Researcher: The target is a putative quinol monooxygenase from an unclassified Bradyrhizobium, and the binder is a nanobody.

Target: MPEDLDPNYGDERMTTKRPLRRCAVIAVLMSINLMGIQKAVAAYQAPINDTGVRVVAVLKAKPGLEDDTKKALLSVAQESRQEDGCVRYEINQPADDPSVFVFYEVWRSRADLNAHFEKPYFKAVADRLGALLVQPADLKILEPVRP

Starting nanobody: QVQLQESGGGLVMTGGSLRLSCAVSGRYSVFGDTAWFRQAPGKEREFVSGMSSIDGKTYSADSVKDRFTISRDKTKNTVYLQMNSLKPEDTAVYYCAAVRYPRGFFSPDPKDFDYWGQGTQVTVSS

Where do they meet?

Modeller: The site spans helices from R110 to A131, a loop carrying P136 and A137, and the strand from D138 to I141. Numbering is sequential along each chain, not an antibody scheme. All structures and binding outcomes here are computed predictions, not measurements.

Researcher: In the nanobody, I54 in CDR2 lies against the target's R110 and I141, and F105 in CDR3 against N114. Does I54S/F105L impair binding?

Modeller: Yes, predicted binding is severely impaired, and the mutant has no reliable placement. Serine probably offers too little nonpolar surface beside I141, though losing the F105 ring could also matter.

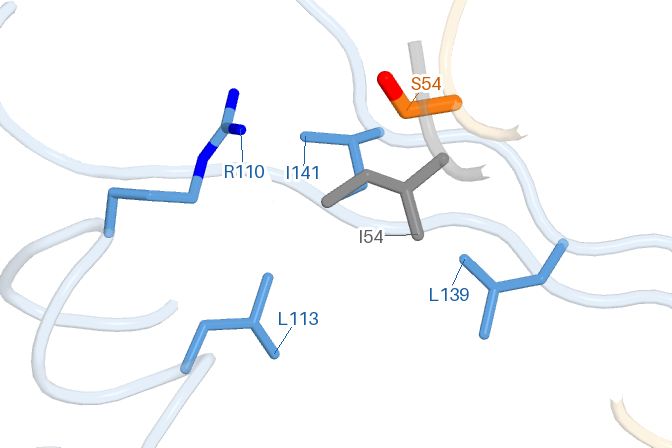
I54S near R110, L113, L139 and I141, with the old side chain gray, the new one orange and target residues blue. Here and below, any dashes link polar atoms that lie close in one sampled model; the text counts only contacts that most of the models share.

Researcher: In CDR3, Y101 rests on the target's K123, A126 and D127, hydrogen bonding to D127. Does Y101F/F105I, which also changes the N114 contact, improve complementarity?

Modeller: No, modelled binding worsens sharply, with no dependable pose. Phenylalanine lacks the hydroxyl that could bond to D127, but its effect can't be separated from that of F105I.

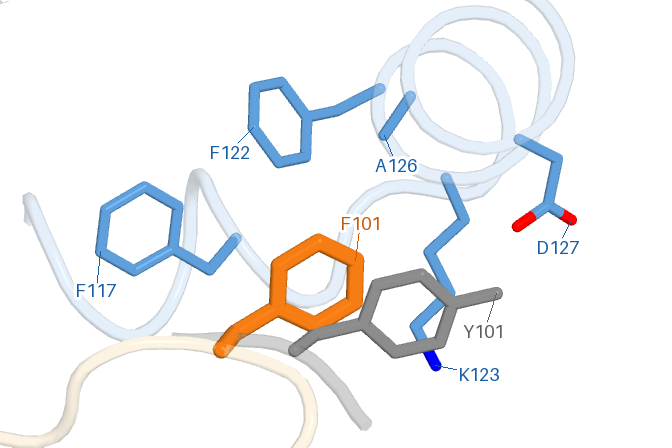
Y101F beside target residues K123, A126 and D127.

Researcher: R27 in CDR1 touches the target's G130 and A131, while R100 in CDR3 forms a salt bridge with D127. Assess whether R27Q/R100N damages binding.

Modeller: It does; predicted binding suffers badly, and the arrangement is uncertain. Both positive charges go, and losing the partner for D127 is a plausible cause.

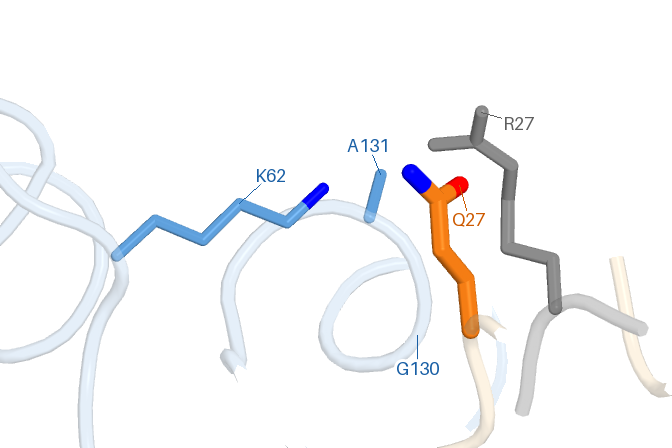
R27Q near target residues K62, G130 and A131.

Researcher: CDR3's P102 sits against the target's F117 and F122; F106 has no lasting contact. Does P102N/F106I impair binding?

Modeller: Yes, greatly, in the prediction, and no convincing complex emerges. Polar asparagine probably suits those aromatic rings poorly, and either substitution might reshape the loop.

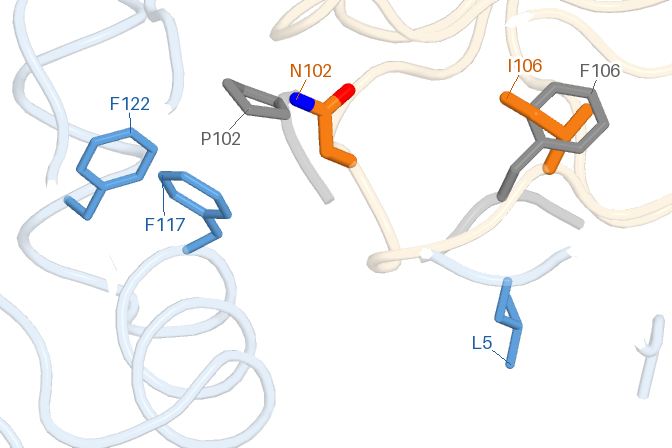
P102N/F106I overlaid on the earlier pose, with target residues L5, F117 and F122.

Researcher: Does Y101F/F105Q improve the fit where those residues meet D127 and N114?

Modeller: No, expected binding is far weaker, again without a trustworthy pose. Glutamine could in principle hydrogen bond to N114, but this mutant also drops the tyrosine hydroxyl, so either change may be responsible.

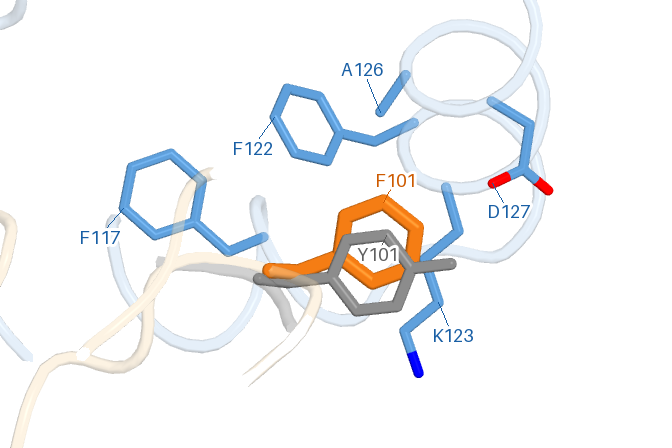
Y101F with target residues F117, F122 and D127.

Researcher: Y28 in CDR1 leans on the target's P136, and I54 shares a backbone hydrogen bond with I141. Assess whether Y28S/I54R damages binding.

Modeller: It does; computed binding falls steeply, and the placement is unresolved. Arginine would bring bulk and like charge near the target's R110, while serine offers P136 little cover.

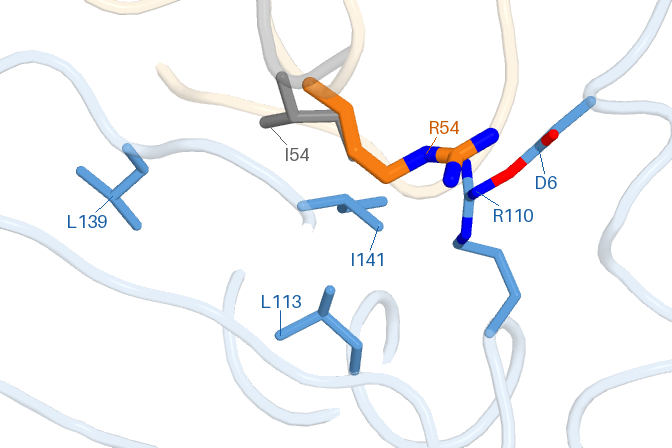
I54R overlaid on the earlier pose, near target residues R110, L113 and I141.

Researcher: V30 in CDR1 touches the target's L139. Does V30H/I54V, which also trims the side chain against R110 and I141, impair binding?

Modeller: No, it greatly improves predicted binding, and this becomes the best design so far. H30 reaches A126 and A137 as well as L139. V54 leaves R110 but keeps its packing and backbone bond with I141. Nearby, the nanobody's S29 gains packing on A126, and F31 gains contact with P136 and a backbone hydrogen bond to A137. CDR1 seems to seat more snugly, though neither substitution can take sole credit.

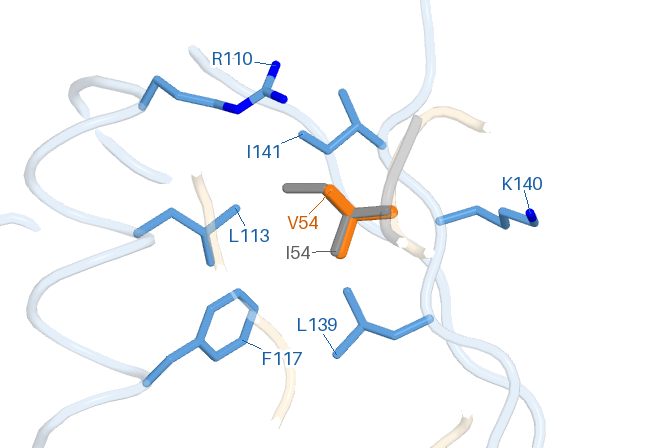
I54V among target residues R110, L139 and I141.

Researcher: Building on that, does Y101S/P102I improve complementarity where tyrosine meets K123, A126 and D127, and proline meets F117 and F122?

Modeller: No, modelled binding becomes much worse, with no settled pose. Serine is probably too short to span that helix surface, and isoleucine lacks proline's backbone constraint.

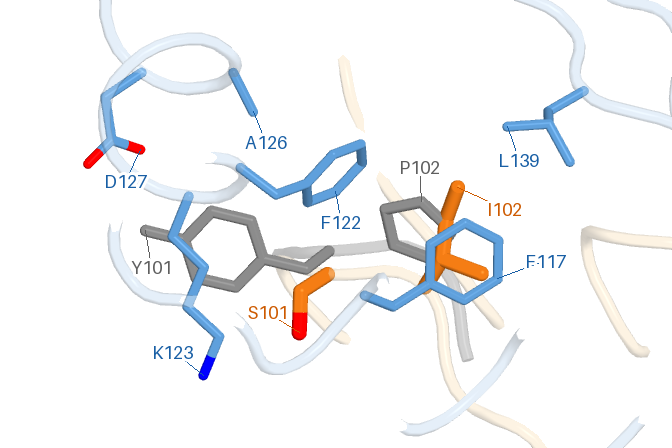
Y101S/P102I overlaid on the earlier pose, with target residues F117, F122 and D127.

Researcher: In CDR1, S29 touches the target's A126 and L129 and hydrogen bonds to the backbones of A126 and A137. F31 covers P136 and D138 and also bonds to A137's backbone. Assess whether S29F/F31G damages binding.

Modeller: It does; predicted binding suffers heavily, and the docking is unclear. Phenylalanine may crowd the space serine occupies, while glycine removes a ring and could loosen the backbone pairing.

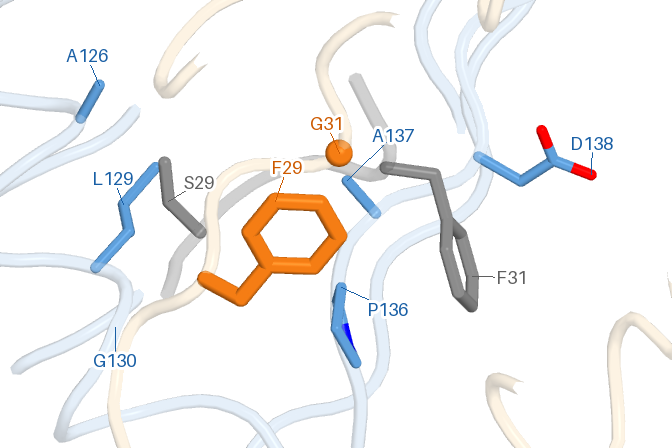
S29F/F31G overlaid on the earlier pose, near target residues A126, L129, P136 and A137.

Researcher: The backbone of CDR2's S53 hydrogen bonds to the target's K140, and that of CDR3's G104 to R110 and N114. Does S53E/G104R impair binding?

Modeller: Yes, expected binding drops drastically, with no credible pose. Glutamate might seem to suit K140, but arginine probably can't fit so close to the helix, and R110 would repel it.

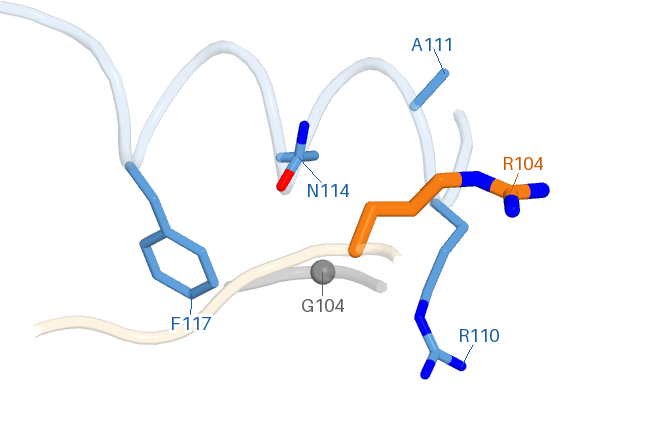
G104R overlaid on the earlier pose, beside target residues R110, A111 and N114.

Researcher: Y28 contacts the target's P136, whereas K57 in CDR2 has no consistent partner. Does Y28L/K57I improve complementarity?

Modeller: Yes, predicted binding improves, making this the best design so far. L28 still meets P136, so an aromatic ring seems unnecessary there. I57 makes no lasting contact, and S53 loses its bond to K140. The contacts don't explain the gain.

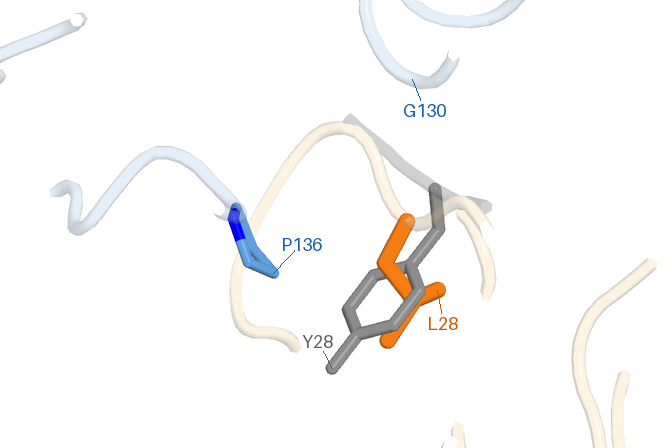
Y28L near target residues G130 and P136.

Researcher: From there, assess whether Y101V/G104R damages binding, given that Y101 bonds to D127, and G104 to R110 and N114.

Modeller: It does; modelled binding is far poorer, and the orientation is uncertain. Valine can't supply tyrosine's reach or hydroxyl, and arginine may again crowd the helix.

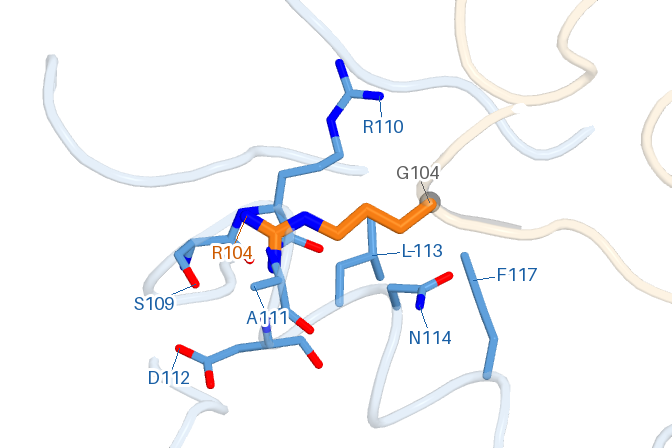
G104R overlaid on the earlier pose, with target residues R110, L113, N114 and F117.

Researcher: G32 in CDR1 has no persistent target contact. Does G32P/G104A, which also alters the residue bonded to R110 and N114, impair binding?

Modeller: No, it improves predicted binding and becomes the best design so far. A104 keeps both backbone bonds and adds packing against L113 and N114, suggesting room for a methyl group where arginine seems too large. P32 stays out of steady contact but may stiffen CDR1, so the credit could be shared. V54 gains contact with L139, while S29 loses its bond to A126.

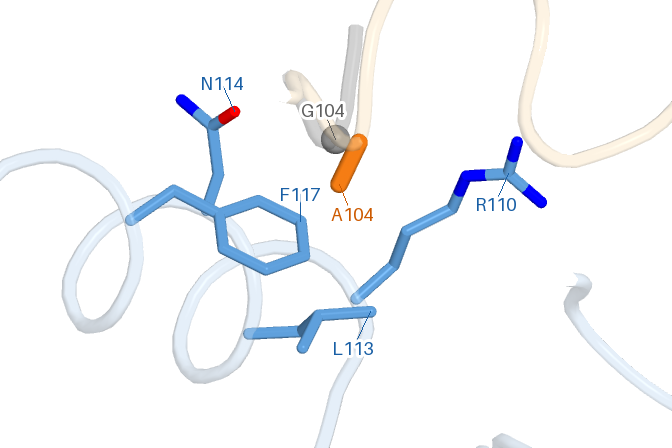
G104A beside target residues R110, L113 and N114.

Researcher: On that background, does Y101R/P102T improve the fit against D127 and the rings of F117 and F122?

Modeller: No, computed binding worsens greatly, without a dependable arrangement. Arginine could pair with D127, but it would also lie near the positive K123, and threonine gives up proline's rigid, nonpolar ring.

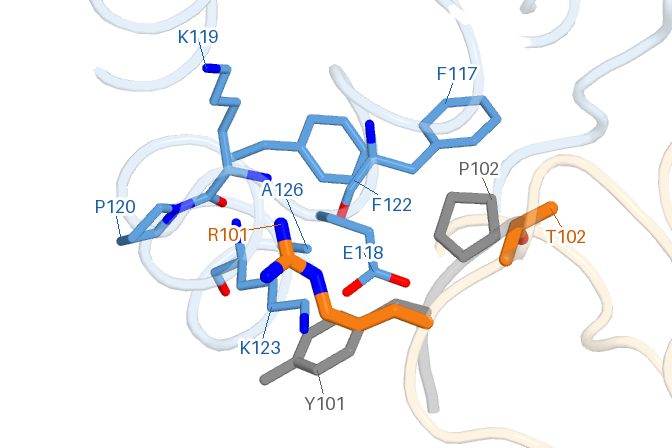
Y101R/P102T overlaid on the earlier pose, near target residues F117, F122 and K123.

Researcher: R100 still pairs with D127, and P102 still rests on F117 and F122. Assess whether R100P/P102L damages binding.

Modeller: It does; predicted binding suffers greatly. L102 keeps both aromatic contacts and reaches L139, but P100 has no steady partner, so the salt bridge is gone. S29 regains its bond to A126, yet H30 loses A137 and L139, and F31 loses its backbone bond to A137. Leucine may displace H30 from L139, adding to the cost of the lost charge pair.

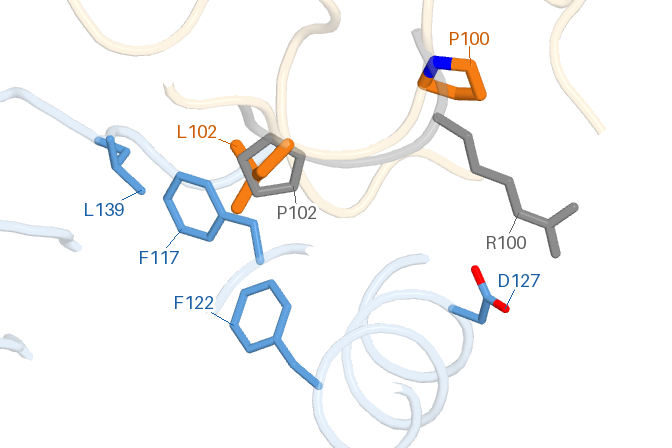
R100P/P102L with target residues F117, F122, D127 and L139.

Researcher: Which design is best overall?

Modeller: The one carrying Y28L/V30H/G32P/I54V/K57I/G104A. Its predicted binding is far better than the starting nanobody's, and its interface is modelled with confidence.

Final nanobody: QVQLQESGGGLVMTGGSLRLSCAVSGRLSHFPDTAWFRQAPGKEREFVSGMSSVDGITYSADSVKDRFTISRDKTKNTVYLQMNSLKPEDTAVYYCAAVRYPRAFFSPDPKDFDYWGQGTQVTVSS

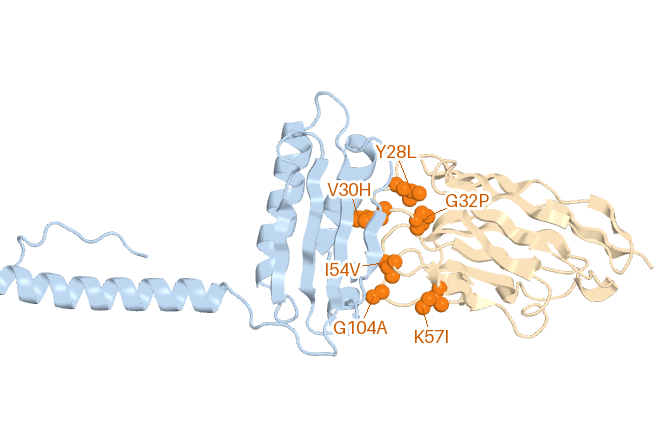
The whole final complex, with the target pale blue, the binder pale orange and side chains that differ from the start as orange spheres.

Researcher: What does this target want from a binder?

Modeller: Along the target's loop and strand, the predictions favor backbone hydrogen bonds to A137 and I141. The binder supports these with a small S29, rings at H30 and F31, and a compact nonpolar residue at 54. Its D55 pairs with R110, and framework K74 with D138.

On the helices, they favor keeping R100 and Y101 for D127, P102 against F117 and F122, a small residue such as alanine at 104, and F105 over R110, A111 and N114.

They argue against arginine at 54 or 104 near R110, serine at 54, bulk at 29, and replacing R100, Y101, P102 or F105. Every substitution comes paired with another, so these single-position preferences remain inferences.